# Side-chain substitutions in a minibinder against a YbjN domain-containing protein

The site on this YbjN domain-containing protein from Chloroflexota posed a mixed chemical problem. Aromatic and aliphatic side chains lay among arginines and acidic loops, so a binder had to cover nonpolar surface while accommodating charges of both signs.

Target sequence: MSELFDTLKSFFFNDEWFYIEVDDRPLLRLNHWGENGRFSCQAEINENQKIFYFYSYFPVNVPPEKRSQIAELITRINYGMRVGNFELDYEDGEVRFKTSIDVENVDLSQALVSNHVYANVWTMDRYLSALFAVIYGNISPQEAADQIEE

Starting minibinder: MTAEEIAEKYAELVLKDMKEAGVPIPAYTDEQILEDLADVALKDVKELMEHGKGFHPSFLLTR

Predicted starting complex, target first:
């Protein structure tokens, strides 16, 4: 495992996150408790590409009949996003928020890790209710997106 | 705890979060939503039990 992965583990340990290390990959599984709900997360280093990826996972797969509405919702939200983007896997309905940083020839600082991790989890936390409302509520994607705009 | 028990309890916690956040669910029962949540949680817990090291996946049930 690389110095980059050790930096990630050090950050999460120092920031008092509990994580599970996955045996066969430089990959950590975590959970975040935000103001609007809880969800699982993943932190990983792609050693070949020198990219740090962080993912927050929406806790339900979108049913097939709701996938077009969720696609519209995340398209509306992503357009204005400063860092990261939502992704929908049309094959199984998984929704995640992805942030990534190219760390090639750059010292990965605790501050850079912190900024990307918290931007990620704050964004998923902010939009949890809108995603649930489109899937389980009678809220259109446009209406859900407008309710979160501040 | 079994993977199924962890997943079911985690799903209950997520549903509780959703209701506390005020999400309207006029067309769905709690049981329908819990099934969807538990399906995702179960797959994740099973993967962590098989391939994870460190904390046991039951930590998902703690604050």
């Amino acid at each position: 495992m690389s110095e980059l992965f050790d930096t990630l583990k050090s950050f999460f340990f120092n920031d008092e996150w509990f994580y599970i290390e996955v045996d066969d990959r430089p990959l950590l599984r975590l959970n975040h408790w935000g103001e609007n709900g809880r969800f699982s997360c993943q932190a990983e280093i792609n050693e070949n590409q020198k990219i740090f990826y962080f993912y927050s996972y929406f806790p339900v797969n979108v049913p097939p009949e709701k996938r077009s509405q969720i696609a519209e919702l995340i398209t509306r939200i992503n357009y204005g996003m400063r860092v990261g983007n939502f992704e929908l896997d049309y094959e199984d309905g998984e929704v995640r928020f992805k942030t990534s940083i190219d760390v090639e020839n750059v010292d990965l600082s605790q501050a850079l890790v912190s900024n990307h991790v918290y931007a990620n989890v704050w964004t998923m936390d902010r939009y949890l209710s809108a995603l649930f409302a489109v899937i389980y509520g009678n809220i259109s994607p446009q209406e859900a997106a407008d309710q979160i705009e501040e | 705890m079994t993977a199924e028990e962890i997943a079911e309890k985690y799903a209950e916690l997520v549903l509780k979060d959703m209701k506390e956040a005020g999400v309207p669910i006029p067309a769905y029962t709690d049981e329908q939503i819990l099934e969807d949540l538990a399906d995702v949680a179960l797959k994740d817990v099973k993967e962590l039990m098989e391939h994870g090291k460190g904390f046991h996946p039951s930590f998902l049930l703690t604050r």

All structures and outcomes here were computed, and the verdicts on binding describe the quality of modelled interfaces that were never tested experimentally.

The binder had three helices. The first lay against target Arg38, Pro59, Phe132 and Tyr136, and the following loop ran beside target Tyr136 and Gly137. The second crossed target Pro59 to Asn61 and reached Arg29, while the short third helix met target Phe18, Ile20 and Asn31. Each variant carried one binder substitution and was compared with the reference, the best design up to that point, initially the starting sequence.

## Glu12 to Lys

Glu12, in the binder's first helix, had no consistent contact with the target. Changing it to lysine left the modelled interface essentially unchanged. The lysine found no partner either, which probably explained why a full charge reversal mattered so little.

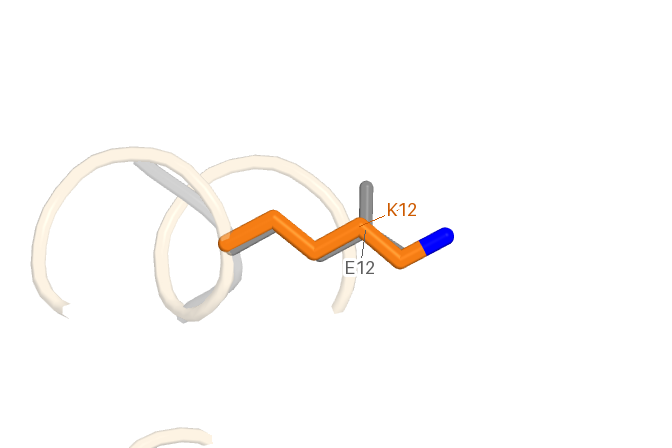
Glu12 to Lys, with the old side chain gray and the new one orange; target residues, blue in close-ups, are too distant to appear here. Each close-up shows one of several predicted models, with close polar atoms joined by dashes; the description keeps to bonds found in a majority of the models.

## Leu48 to Phe

Leu48, in the second helix, rested against target Ile20 and Arg29. The phenylalanine variant was a comparable predicted binder and was not retained. The ring kept both partners, suggesting that either nonpolar side chain could cover this patch. Changes elsewhere ran both ways: binder Glu47 gained a salt bridge to target Arg29, for example, while binder Asp17 lost its hydrogen bond to the backbone of target Arg38.

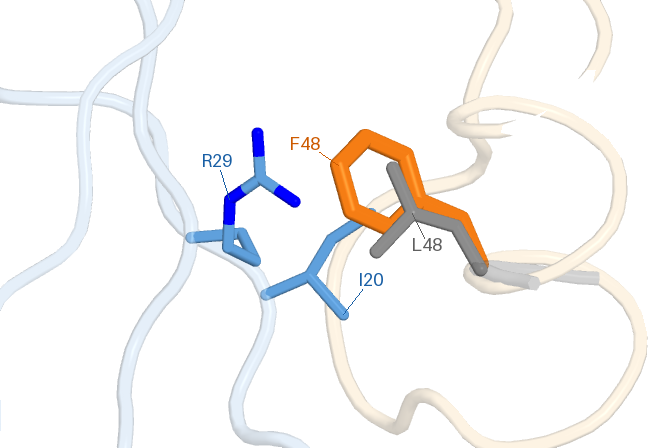
Leu48 to Phe, shown with target Ile20 and Arg29.

## Tyr28 to Lys

Tyr28, in the loop between the first two helices, lay against target Tyr136. With lysine in its place, the modelled interface deteriorated, and the tyrosine was kept. Lysine still reached target Tyr136, so the list of partners did not explain the decline. One possibility was that a positive charge was unwelcome near target Lys66.

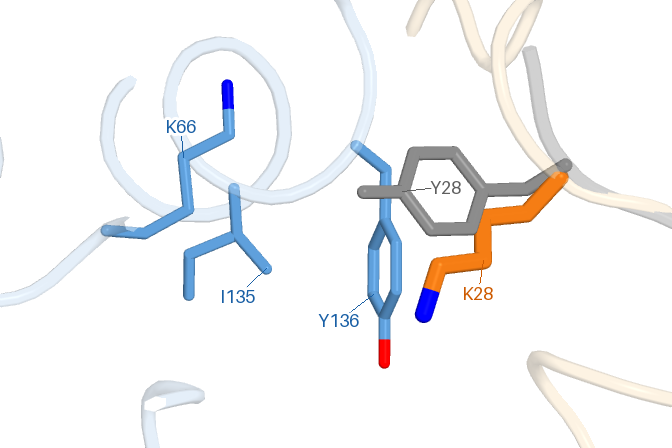
Tyr28 to Lys, shown with target Lys66, Ile135 and Tyr136.

## Met18 to Ala

Met18 extended from the first helix to target Phe132 and Tyr136. The alanine variant was a poorer predicted binder and was set aside. Its methyl group still met Phe132 but fell short of Tyr136. The longer methionine probably filled the space beside these rings more completely, and new backbone hydrogen bonds from binder Ala27 and Thr62 evidently did not compensate.

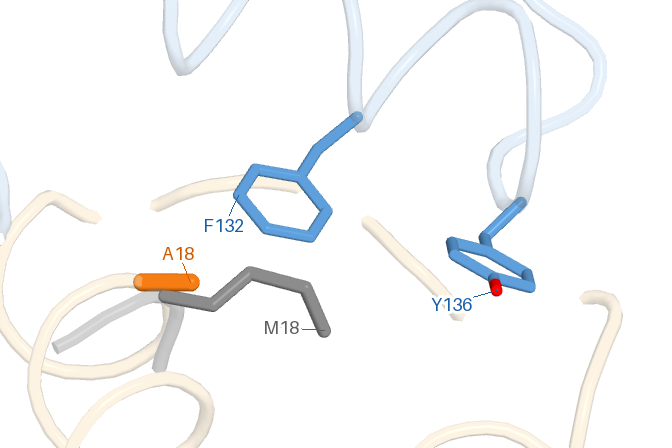
Met18 to Ala, shown with target Phe132 and Tyr136.

## Asp44 to Trp

Asp44, in the second helix, formed a salt bridge with target Arg29. Tryptophan here produced no appreciable change in predicted binding, so the aspartate stayed. The indole lay across target Arg29, Asn31 and Ser40. Broader surface contact may have offset the lost ion pair, or that exposed pair may have contributed little to begin with.

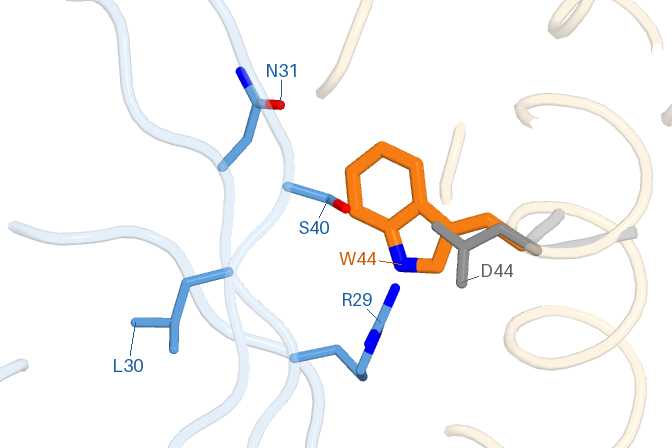
Asp44 to Trp, shown with target Arg29, Leu30, Asn31 and Ser40.

## Ala27 to Lys

Ala27, in the first loop, only grazed target Tyr136. The modelled interface held steady when it became lysine, and the reference stood. The new side chain merely brushed target Asn138, consistent with a peripheral position where added length and charge had little to engage.

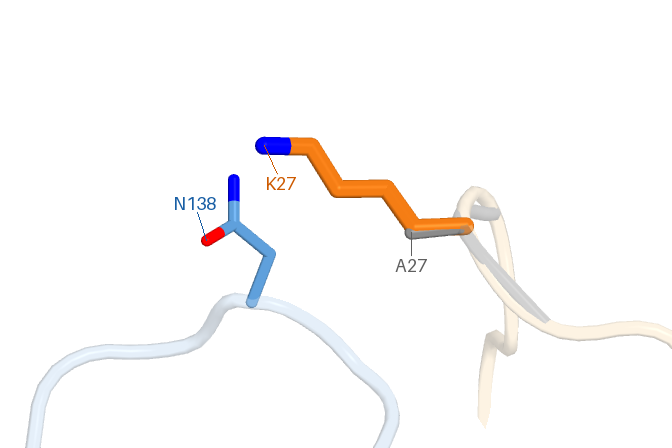
Ala27 to Lys, shown with target Asn138.

## Ile25 to Thr

Ile25, in the same loop, leaned on target Tyr136. The threonine variant was a better predicted binder and became the reference. Threonine maintained that contact, and no change of partners accounted for the gain. It retains the branched shape of isoleucine while being smaller and more polar, which may have suited a partly exposed loop position.

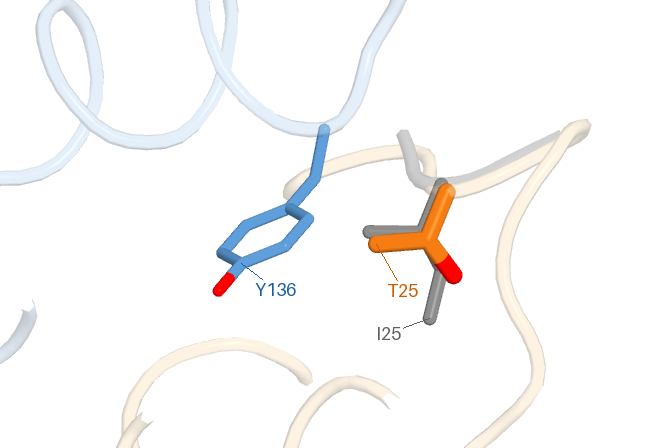
Ile25 to Thr, shown with target Tyr136.

## Pro24 to Phe

Loop residue Pro24 shared a backbone hydrogen bond with target Gly137. Substituting phenylalanine gave a predicted binder on a par with the Thr25 reference, and the proline remained. The ring spread over target Phe132, Ala133, Tyr136 and Gly137. However, binder Met18 and Thr25 lost touch with target Tyr136, and binder Val23 with target Phe132. The ring therefore appeared largely to take over surface that its neighbours had already covered.

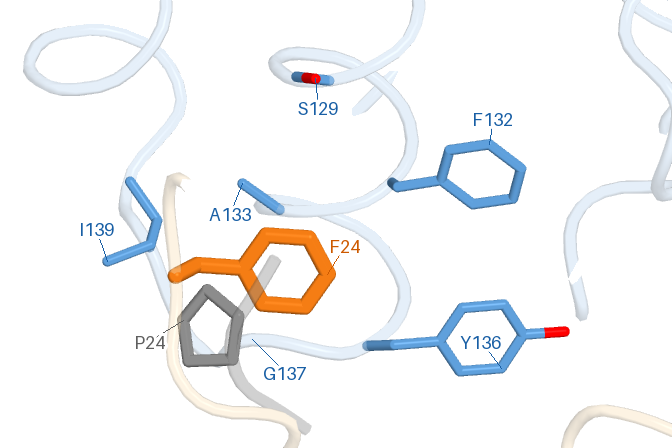
Pro24 to Phe, shown with target Ser129, Phe132, Ala133, Tyr136, Gly137 and Ile139.

## Phe55 to Arg

Phe55, in the loop before the third helix, contacted target Phe18. With arginine, the modelled interface was about as good as before, and the substitution was dropped. Arginine lay against target Phe18 and Ile20, while binder Pro57 lost its contact with the latter. Its long aliphatic stem and flat guanidinium group could plausibly stand in for a ring at this edge.

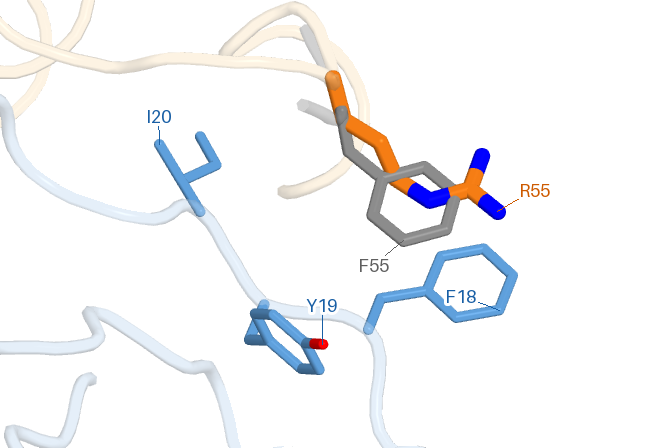
Phe55 to Arg, shown with target Phe18, Tyr19 and Ile20.

## Leu37 to Met

Leu37, in the second helix, sat against target Pro59. Methionine made neither a better nor a poorer predicted binder, so leucine was retained. The new side chain met target Val60 and Phe132 instead, and binder Met18 lost contact with target Tyr136. A flexible hydrophobic residue of similar size apparently filled this nonpolar region adequately by a different route.

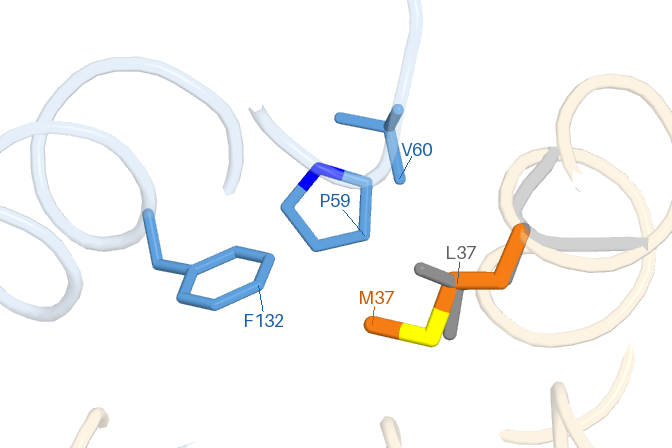
Leu37 to Met, shown with target Pro59, Val60 and Phe132.

## Leu37 to Asn

The same leucine, with its contact to target Pro59, was next replaced by asparagine. The modelled interface deteriorated sharply, and the variant was discarded. Asparagine touched target Val60 rather than Pro59. Among wider rearrangements, binder Tyr10 lost its hydrogen bond to target Asn31, and binder Asp36 parted from target Val60. Since methionine had been tolerated, the likely cause was a short polar amide in nonpolar surroundings that offered little to replace its hydrogen bonds to water.

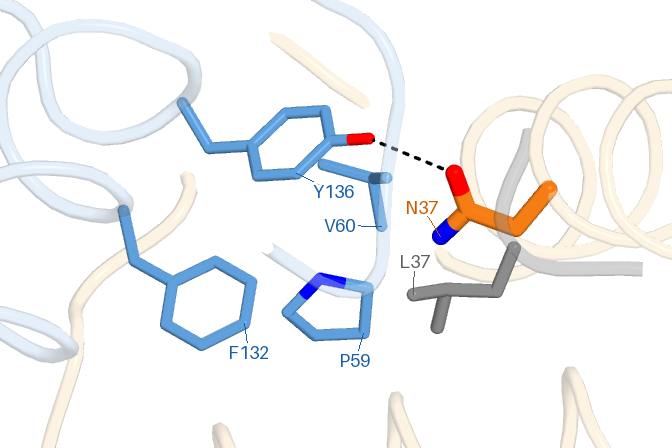
Leu37 to Asn, shown with target Pro59, Val60, Phe132 and Tyr136.

## Thr62 to Val

Thr62, near the binder's C terminus, made only glancing contact with target Phe18 and Trp33. Predicted binding was much the same with valine, which was not adopted. Valine just skimmed target Phe18. Exchanging a hydroxyl for a methyl probably buried too little surface at this fringe to matter.

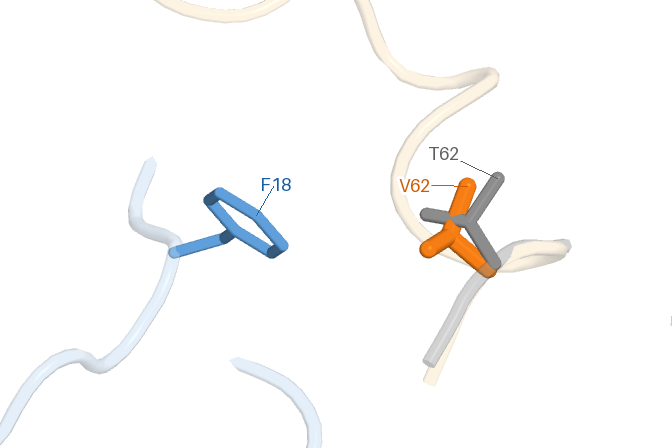
Thr62 to Val, shown with target Phe18.

## Leu37 to Glu

Leu37, the second-helix neighbour of target Pro59, was also changed to glutamate. This variant was a far poorer predicted binder, and leucine again stayed. The complex could not be modelled in a reliable arrangement, so no new contacts could be assigned. Glutamate approaches methionine in length, which pointed to the cost of burying a carboxylate rather than to size. Taken together, the substitutions here suggested a requirement for hydrophobic character.

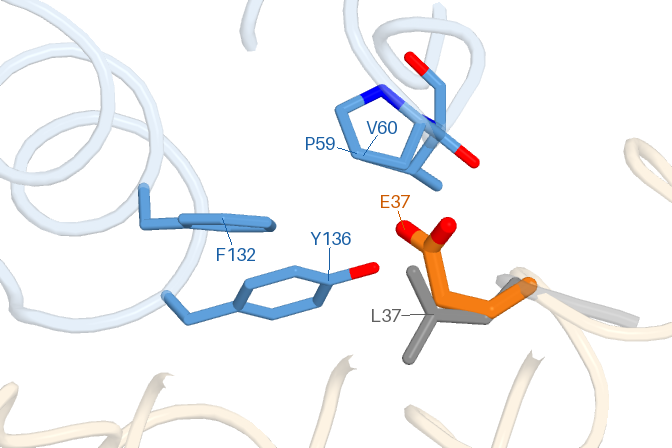
Leu37 to Glu, with the variant superimposed on the reference pose beside target Pro59, Val60, Phe132 and Tyr136.

## Pro26 to Ala

Pro26, in the first loop, rested on target Gly137. Alanine left the modelled interface at about the same quality, and the reference was unchanged. The alanine formed a backbone hydrogen bond with target Tyr136, and binder Pro24 settled against target Ala133 and Gly137. Unlike proline, alanine has a backbone NH to donate, and the altered contacts may have balanced the loss of the rigid ring.

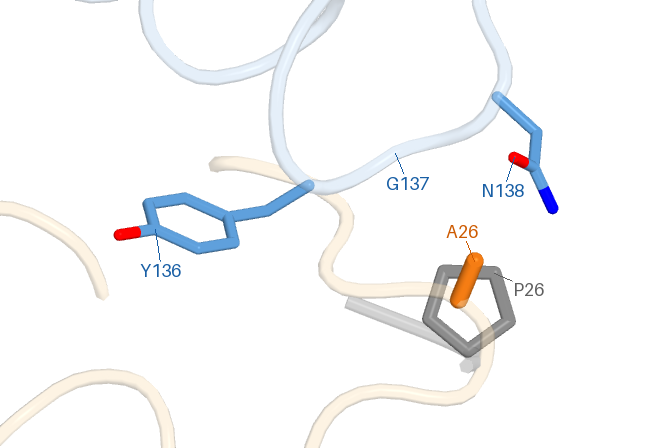
Pro26 to Ala, shown with target Tyr136, Gly137 and Asn138.

## Tyr28 to Val

Tyr28, still adjoining target Tyr136, was replaced by valine. The result was a similar predicted binder, which was not carried forward. The much smaller side chain preserved contact with target Tyr136, suggesting that the aromatic ring was dispensable and that its removal alone was unlikely to explain the earlier lysine result.

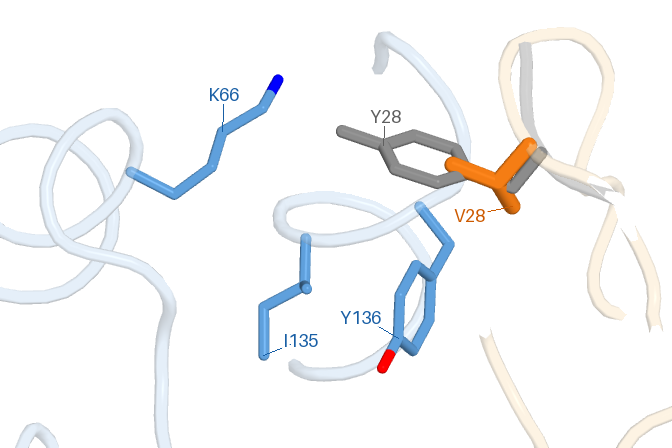
Tyr28 to Val, shown with target Lys66, Ile135 and Tyr136.

## Tyr28 to Gly

Glycine at position 28 removed altogether the side chain that had lain against target Tyr136. The modelled interface improved, and this variant, carrying both Thr25 and Gly28, became the reference. Glycine had no lasting target contact. Instead, binder Pro26 moved against target Tyr136, and binder Ala21 and Val23 reached target Asn36. Hydrogen bonds from binder Tyr10 to target Asn31 and from binder Asp17 to the target Arg38 backbone were lost. Because valine had brought no gain and lysine a decline, the benefit may have come from glycine's backbone freedom, which could let the loop reseat.

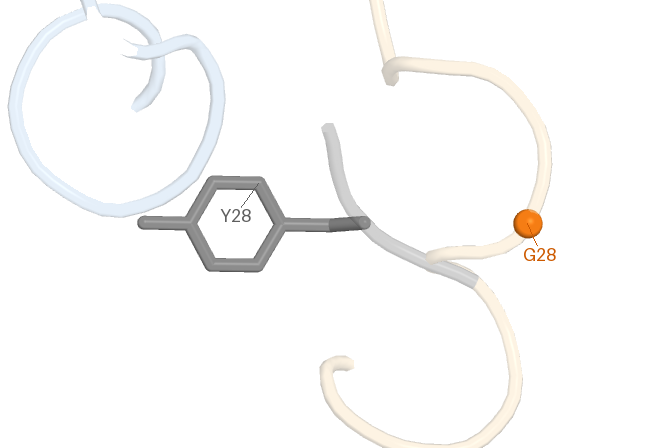
Tyr28 to Gly, with the previous binder superimposed on the new pose and no target residue near enough to be drawn.

## Leu60 to Phe

In the new reference, Leu60 of the third helix lay only marginally against target Asn31 and Arg38. Phenylalanine made no real difference to predicted binding and was not kept. The ring engaged those residues just as lightly, so its extra bulk seemed to go unused. Elsewhere, binder Asp44 regained its salt bridge with target Arg29, while binder Leu13 lost contact with target Arg38.

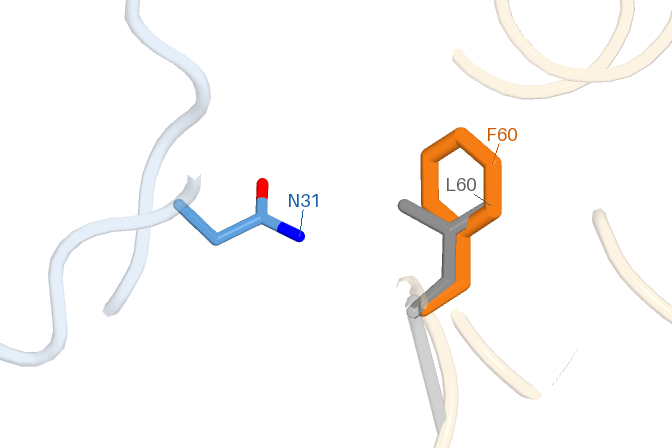
Leu60 to Phe, shown with target Asn31.

## Asp39 to Asn

Asp39, in the second helix, had no persistent partner on the target. The asparagine variant was a poorer predicted binder, so the aspartate was retained. Asparagine made no steady contact either, leaving no direct explanation. At a distance, binder Phe59 lost its contacts with target Tyr19 and Leu30 and its backbone hydrogen bond to target Asn31, although binder Tyr10, Asp44 and Leu60 gained interactions. Removing the charge may have indirectly altered how the binder sat.

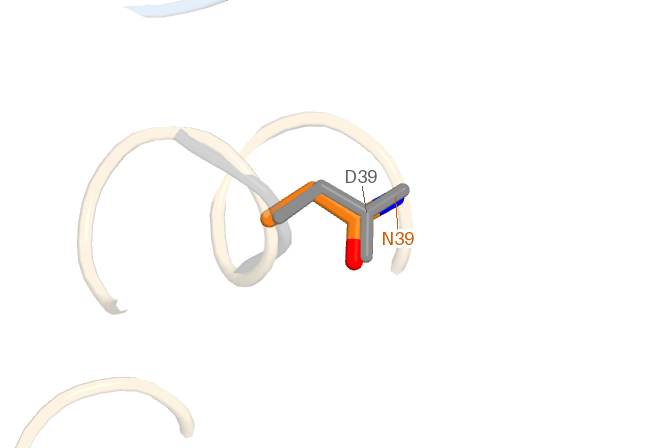
Asp39 to Asn, with no target residue near enough to be drawn.

## The resulting design

The best design combined Ile25 to Thr with Tyr28 to Gly. It was a far better predicted binder than the starting sequence, and its interface was modelled with confidence.

Final minibinder: MTAEEIAEKYAELVLKDMKEAGVPTPAGTDEQILEDLADVALKDVKELMEHGKGFHPSFLLTR

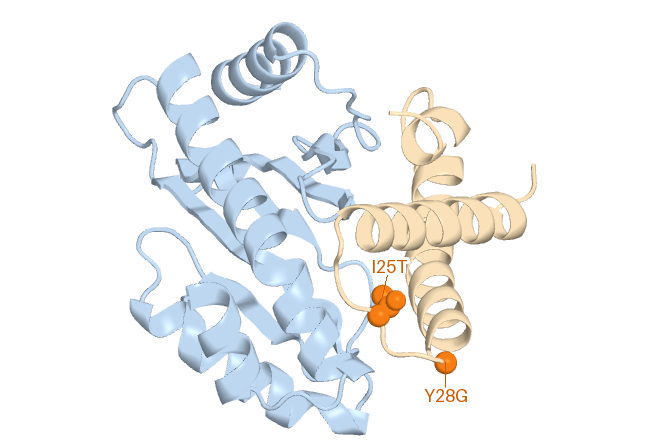
The final complex, with the target pale blue, the binder pale orange and the substituted positions, Thr25 and Gly28, as orange spheres.

## What the predictions favored at this site

The predictions favored hydrophobic coverage of target Pro59, Val60, Phe132 and Tyr136. Binder position 37 was the most sensitive tested, accepting leucine or methionine but neither asparagine nor glutamate, and position 18 fared better with methionine than with alanine. Binder Val14, Ile33 and Val40 completed this nonpolar face. A second patch paired binder Phe59 and Leu48 with the surface around target Ile20, where position 48 also accepted phenylalanine.

The final model's polar links included binder Asp17 with target Arg38, binder Asp36 with target Tyr136, and binder His51 and Lys53 with the acidic target loop from Glu21 to Asp24. These binder residues were never varied, so their importance was inferred from the structure alone.

In the loop beside target Tyr136, the models favored smaller residues, specifically threonine at 25 and glycine at 28. Larger side chains at 24, 27, 44, 48 and 60 brought no predicted gain. The changes to avoid were a polar or charged residue at 37, truncation of Met18, lysine at 28 and, despite its lack of a steady target contact, neutralizing Asp39 to asparagine.